Side-chain swaps in a nanobody against a Bacillales Nudix hydrolase domain

The target was a Nudix hydrolase domain-containing protein from Bacillales. Its site spanned helices, strands and loops, mixing charged side chains with aromatic and small nonpolar ones.

Target sequence: MGQIVKQKVLAYITRKNEGKTELLVFSHKDHPQAGLQVPGGGVEDDELLIDALYREIEEETGLKRDELQLQGKLHKQMYYSEDRSKYYERNFFHLALKRPVENEWDYTVESDGKDDGLRFHFEWRPIEEASKLAADMDNAVDWLEQA

Starting nanobody (VHH) sequence: QVQLVESGGGLVQAGGSLRLSCAASGRTDGVGEMGWYRQAPGKQRELVAAILLFGRIVYGDFVKGRFTISRGNAKNTVYLQMNSLSVEDTAVYYCAAIDADFDGFYAFYEKFYKYWGQGTQVTVSS

Co-folded model of the target and the binder:
């Protein structure tokens, strides 16, 4: 019975810096032991994956849709949560940055949900060093080298 | 309605061990990842341990390897094995669970915990 599938999107936002591809990652300022993550979140009922992708990026990073160029979908990861008795579908997308941004910055989440006000610290990591993200979020990094 | 029920608290001598248990009952379809918090008199409630998505385990800094959180065989059951207890561990220990509407990765933030047990007293004597 696989009817209960919750969809999520994750954003691999990249830039070129001195010939190297770098990935945007963040940490939780108030809880750095949570590890490094990429932007993402849940897809709402009747919401298209692409719309959820841009919504979560804006809420969590402040980057708007016109600052990003969608490169494509990299990978779909399925997993089962025993604590919740639900299947989750993670959809990893590649987006390229269209304009220069800072090498690091702090951002306070702006959303209607309980995550409003969480404080994130953003930085760039070469994709060769983007392993060991929290919650298996580096699952699709190998597909970035093929895109 | 969801009830989280803790057990296993009590009086123990310094250096001793206790094992806390927690089980959720009732309408558990909204119960997410579970963990343990504690509150000593006059202090703020603080995270002891939680099991996150993909089985990652986090502990409060004060634990220093002395405590182990684990899942039980029954759904929505967690344990806390506490070893090498000291007087500073004296507190009410709460089982808690996040709302399943949120990613299980938010268990670092107390505000995402929707369900709380009544607490079980742990008293460590010198």

None of these binders was made or assayed, and all structures and binding effects were predicted. Residues were numbered sequentially along each chain, without an antibody scheme. Each candidate was built from and compared with the best design so far, called the reference, which was initially the starting nanobody. That binder engaged the target mainly through its CDR2 and CDR3 loops, with additional contacts from CDR1 and the framework.

With binder Glu33 to Asp and Asp103 to Glu, the interface was predicted to bind about as well as before. In CDR1, the shorter Asp33 kept the salt bridge to target Arg84 and no longer lay against the like-charged target Asp83. In CDR3, the longer Glu103 exchanged a salt bridge to target Lys8 for bridges to target Arg84 and Lys86 and a hydrogen bond to target Tyr88. The rearrangement brought no evident net benefit, and neither swap was kept.

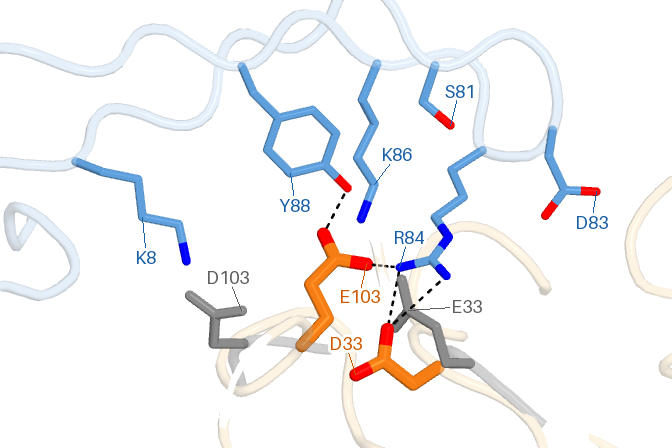
Asp103 to Glu and Glu33 to Asp, with old side chains gray, new ones orange, and target residues including Lys8, Arg84, Lys86 and Tyr88 blue. In every panel, a dashed line is a polar contact in that particular model; a bond that most other predictions lack is treated as absent in the text.

For Gly32 to Tyr, Tyr109 to Gln and Lys111 to Asp, predicted binding was sharply down, and the binder could not be placed reliably. In the reference, CDR3 Tyr109 had rested against target His28, His31 and Leu118, while binder Lys111 hydrogen-bonded to the backbone of target Lys114 and Asp116. Losing the ring, reversing the charge or adding bulk in CDR1 could each have been responsible.

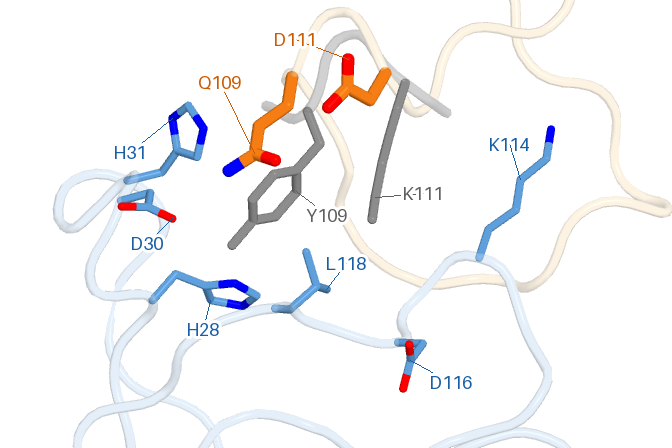
Tyr109 to Gln and Lys111 to Asp, laid onto the earlier design's pose, with target His28, His31, Lys114 and Asp116.

Glu33 to Lys with Asp103 to Leu seemed to diminish modelled affinity greatly, leaving no dependable binding geometry. These binder acids had paired with target Arg84 and Lys8, respectively. Since exchanging one acid for another had been tolerated, negative charge probably mattered at one or both positions.

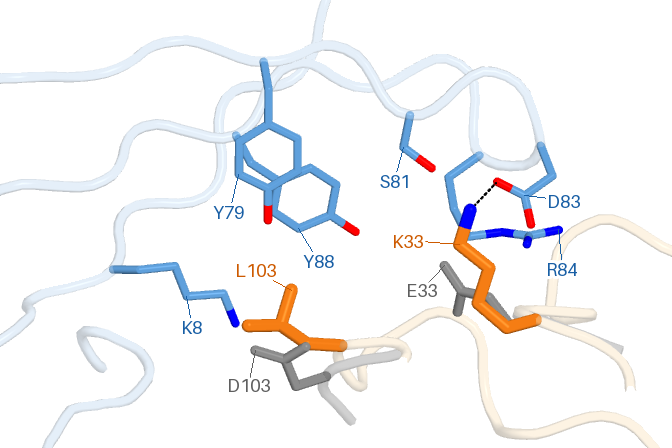
Glu33 to Lys and Asp103 to Leu, with target Lys8, Asp83 and Arg84.

For the binder in complex with the target, Phe108 to Ser with Lys111 to Arg was predicted to be affinity-enhancing. In CDR3, Ser108 kept the backbone hydrogen bond and contact with target His31 but gave up the ring's contacts with target Gln33 and Ala34. Binder Arg111, well suited to donating hydrogen bonds, still engaged the backbone of target Lys114 and Asp116, and added a bond from its own backbone to Lys114. Binder Leu52 and Val58 also reached target Ala34 and Gln33, perhaps compensating for the missing ring. Both swaps entered the reference.

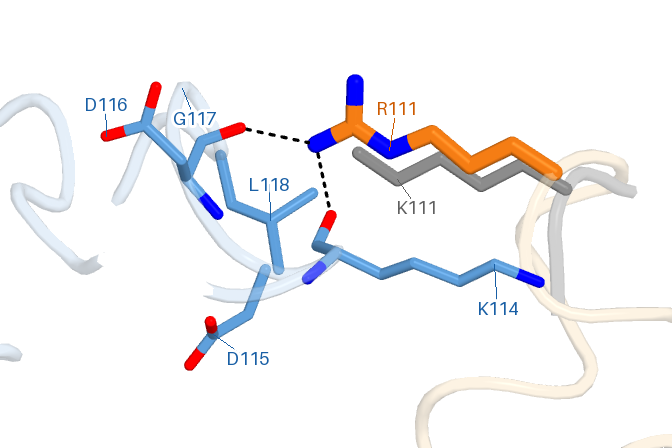
Lys111 to Arg, with target Lys114, Asp115, Asp116 and Leu118.

The candidate carrying Tyr59 to Gly, Ile98 to Arg and Gly104 to Pro was expected to bind far worse, and its placement was uncertain. CDR2 Tyr59 had bonded through its backbone to target Gln33, while CDR3 Ile98 and Gly104 only grazed target Arg84. These sparse contacts did not explain the loss; altered loop conformation or a new positive charge near that arginine might have contributed.

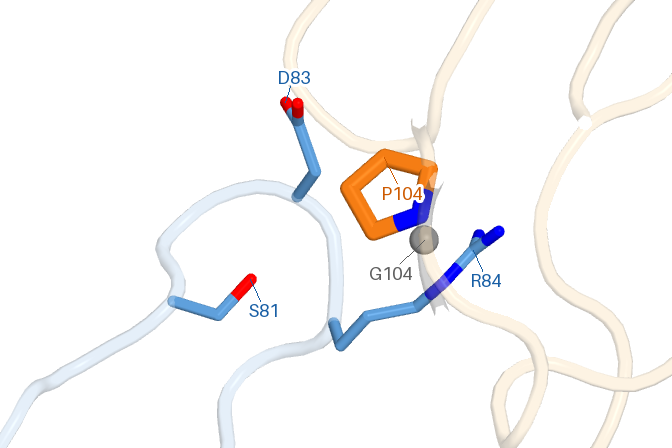
Gly104 to Pro, with target Ser81, Asp83 and Arg84.

The call for Tyr59 to Leu with Arg111 to Thr was that predicted binding was down. Binder Leu59 preserved the backbone bond to target Gln33. Binder Thr111 kept its own backbone bond to target Lys114 but lost the side-chain bonds to the backbone of target Lys114 and Asp116. Threonine was plausibly too short, although its effect was not isolated.

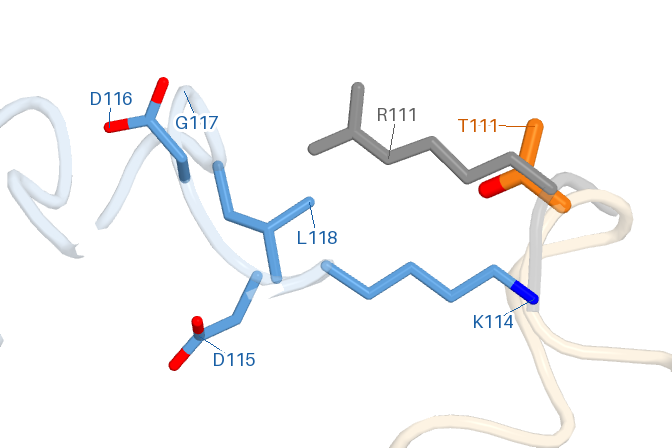
Arg111 to Thr, with target Lys114, Asp116 and Leu118.

Glu33 to Arg with Phe105 to Ser appeared to reduce computed affinity severely, and no trustworthy complex emerged. The first swap put a positive charge where the binder had paired with target Arg84. The second removed a CDR3 ring that had lain against target Gln37, Ala134, Ala135 and Met137, a largely nonpolar surface that serine would cover poorly.

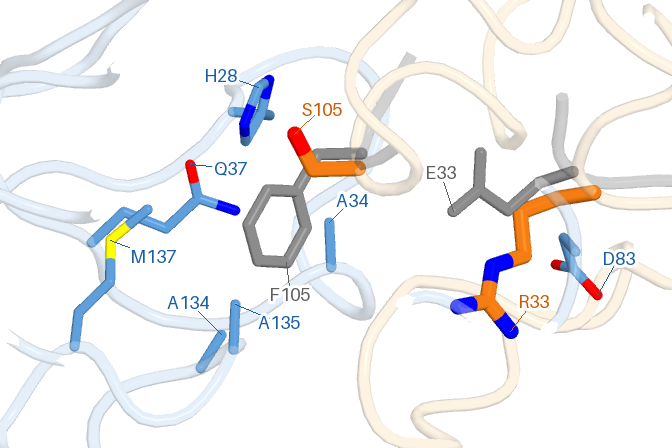
Phe105 to Ser and Glu33 to Arg, with target Gln37, Asp83, Ala134, Ala135 and Met137.

Gly32 to Trp with Phe105 to Ser was modelled as a strongly affinity-reducing change, again without a reliable placement. The recurrence pointed toward the loss of the ring at binder position 105. However, tryptophan might also have crowded target Asp83 and Arg84, which binder Gly32 had only brushed.

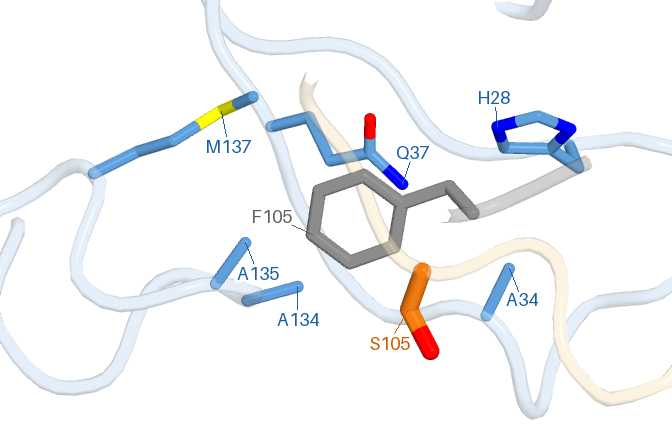
Phe105 to Ser, with target Gln37, Ala134, Ala135 and Met137.

With Phe102 to Asp and Ser108 to Leu, the interface was predicted to bind better. CDR3 Asp102 retained the backbone bond to target Arg84 and added a salt bridge to target Lys114, which phenylalanine had merely leaned against. Binder Leu108 kept its hold on target His31 and extended nonpolar contact to target His28 and Ala34. Nearby, binder Asp101 gained a bridge to target Lys86, while binder Asp103 lost its bridge to target Lys8. Charge matching and fuller packing may both have helped, and the pair was carried forward.

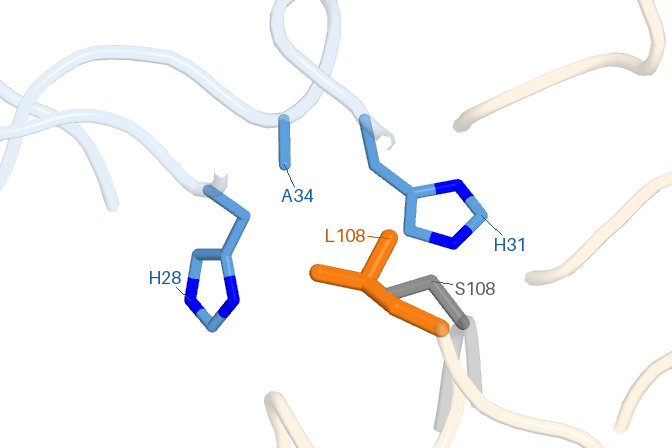
Ser108 to Leu, with target His28, His31 and Ala34.

For the reversions Asp102 to Phe and Arg111 to Lys, computed binding was down. The salt bridge to target Lys114 disappeared, and binder Lys111 made only glancing contact where arginine had bonded to the backbone of target Asp116. This supported keeping the aspartate and arginine without showing which mattered more.

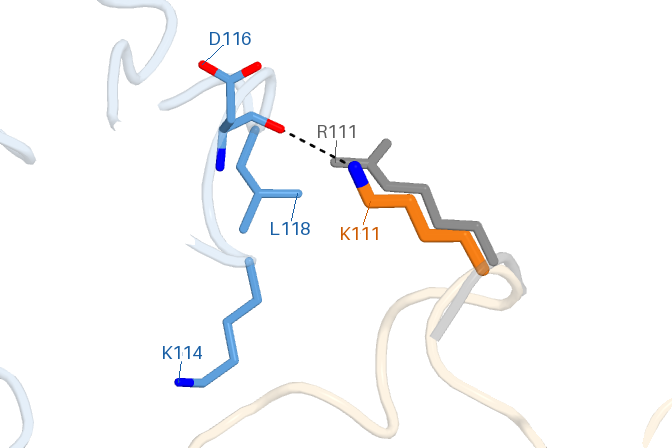
Arg111 to Lys, with target Lys114, Asp116 and Leu118.

Val31 to Asp, Leu53 to Ile and Phe112 to Pro together seemed to diminish predicted affinity greatly, and the binding mode was unresolved. CDR1 Val31 had sat at the edge of target Asp83, where an acid could be repelled, and CDR2 Leu53 had touched target Ala135. Proline removed the CDR3 ring that met target Lys114 and Leu118 and may also have distorted the loop.

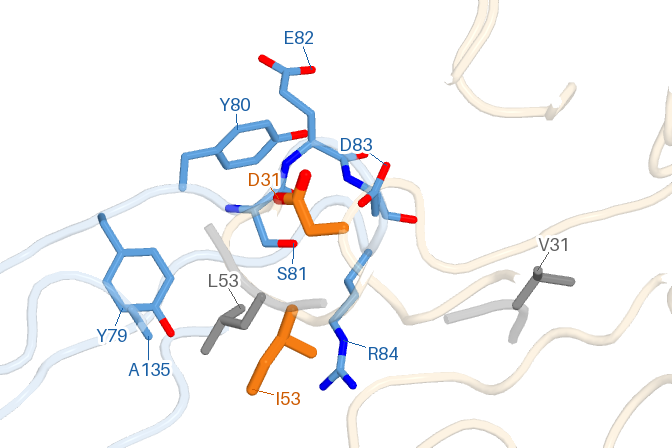
Leu53 to Ile and Val31 to Asp, laid onto the earlier design's pose, with target Tyr79, Asp83 and Ala135.

In the modelled complex, Tyr59 to Asp, Gly104 to Tyr and Phe105 to Tyr made an affinity-enhancing combination. Binder Tyr104 settled against target Ala135 and Met137, whereas glycine had offered almost no contact. Binder Tyr105 left the surface around target Gln37, Ala134 and Ala135 and met target His28 instead. Binder Asp59 kept the backbone bond to target Gln33, and the bridge from binder Asp103 to target Lys8 returned. The neighbouring rings apparently covered the site more effectively, though no swap could be credited alone. All three joined the reference.

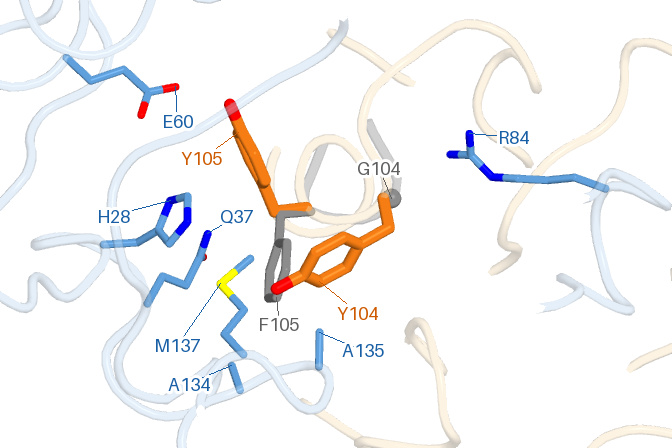
Phe105 to Tyr and Gly104 to Tyr, with target His28, Gln37, Ala135 and Met137.

The candidate with Gly55 to Asp and Asp101 to Glu was expected to bind much like the reference. CDR2 position 55 had no persistent target contact in either form. CDR3 Glu101 kept the bridge to target Lys86 and added another to target Lys6, while binder Tyr109 lost its packing against target His28. An extra salt bridge thus did not guarantee a gain, and the reference stood.

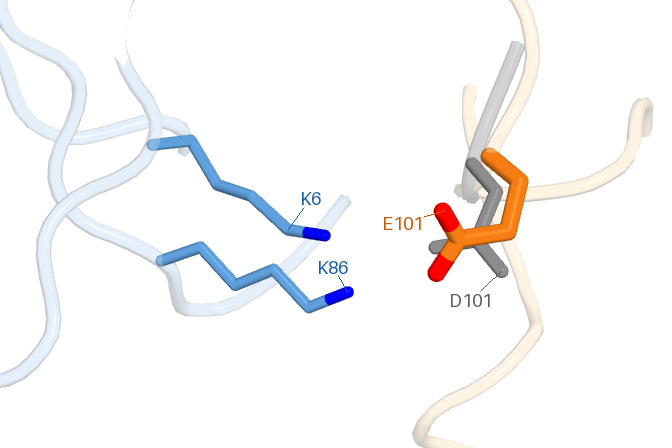
Asp101 to Glu, with target Lys6 and Lys86.

For Phe54 to Tyr with Tyr104 to Gly, the prediction was that binding fell steeply. CDR2 Tyr54 stayed against target Tyr79 and Ala135, added a backbone bond to Tyr79, and traded target Asp136 for Arg90. Binder Gly104 abandoned target Ala135 and Met137, and binder Asp103 came close to the like-charged target Asp115. Uncovering the nonpolar patch was a plausible cause.

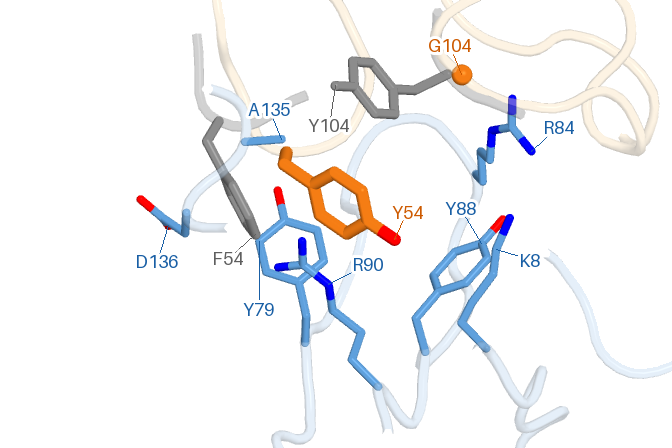
Phe54 to Tyr and Tyr104 to Gly, with target Tyr79, Arg90, Ala135 and Asp136.

Leu53 to Met, Arg56 to Tyr and Leu108 to Gln appeared to weaken modelled affinity greatly. Binder Met53 still met target Tyr79, and CDR2 Tyr56 still bonded to the backbone of target Gln33 and Ala34. Binder Gln108 lost contact with target His28 but gained a bond to the backbone of target Ala34. Such modest changes did not account for the size of the drop, although the loss of arginine's charge or leucine's nonpolar surface may have mattered.

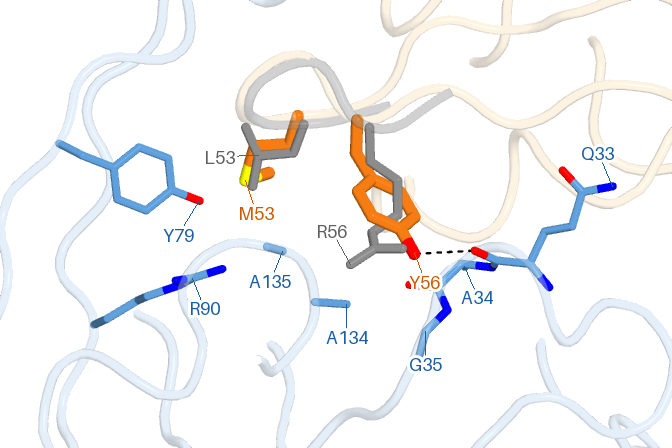
Arg56 to Tyr and Leu53 to Met, with target Gln33, Ala34 and Tyr79.

Asp59 to Tyr, Asp103 to Glu and Tyr104 to Gly were together computed to be strongly affinity-reducing. Binder Tyr59 lost the backbone bond to target Gln33, and binder Glu103 moved its salt bridge from target Lys8 to Lys86 while gaining a bond to target Tyr88. Binder Gly104 again gave up target Ala135 and Met137, suggesting that new polar contacts could not replace that packing.

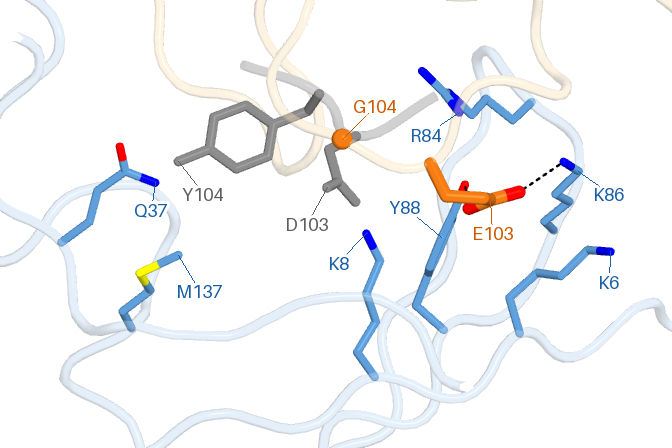
Asp103 to Glu and Tyr104 to Gly, with target Lys8, Lys86, Tyr88 and Met137.

With Asp59 to Tyr and Tyr106 to Ser, the interface was predicted to bind far worse. This time binder Tyr59 retained the backbone bond to target Gln33. CDR3 Tyr106 had lain along target Lys114 and Asp115 and hydrogen-bonded to the latter's backbone, whereas serine made no lasting contact. The missing ring was the likelier cause, although a contribution from position 59 could not be excluded.

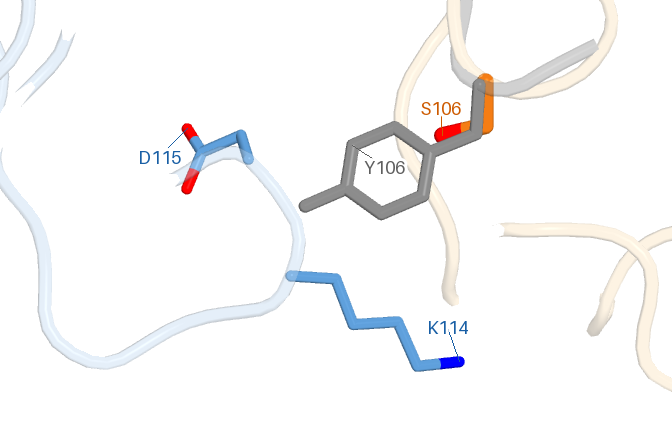
Tyr106 to Ser, with target Lys114 and Asp115.

The best design overall carried Tyr59 to Asp, Phe102 to Asp, Gly104 to Tyr, Phe105 to Tyr, Phe108 to Leu and Lys111 to Arg. It was predicted to bind far better than the starting nanobody, with a confidently modelled interface.

Final sequence: QVQLVESGGGLVQAGGSLRLSCAASGRTDGVGEMGWYRQAPGKQRELVAAILLFGRIVDGDFVKGRFTISRGNAKNTVYLQMNSLSVEDTAVYYCAAIDADDDYYYALYERFYKYWGQGTQVTVSS

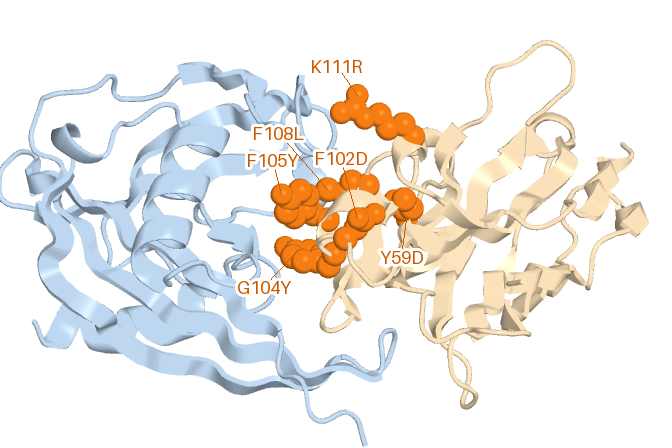
The final complex, with the target pale blue, the binder pale orange, and side chains that differ from the start as orange spheres.

Overall, the predictions favored a CDR3 with an acidic stretch followed by an aromatic one. Acids at binder positions 101, 102 and 103 matched target Lys86, Lys114 and Lys8, while an acid at CDR1 position 33 matched target Arg84. Rings at binder positions 104, 105 and 106 covered the target's Ala135 and Met137 patch, His28, and Lys114 loop, respectively. Binder Leu108, Tyr109 and Phe112 added packing around target His28, His31 and Leu118, and binder Arg111 supplied a long hydrogen-bond donor to the target backbone. In CDR2, the favored design kept nonpolar Leu53 and Phe54 against target Tyr79, and binder Arg56 against the backbone of target Gln33 and Ala34.

The predictions disfavored candidates with a positive charge at binder position 33, bulky rings at 32, prolines in CDR3, short side chains at 111, or small residues in place of the rings at 104 to 106. Because every candidate combined swaps, each of these single-position preferences remained an inference.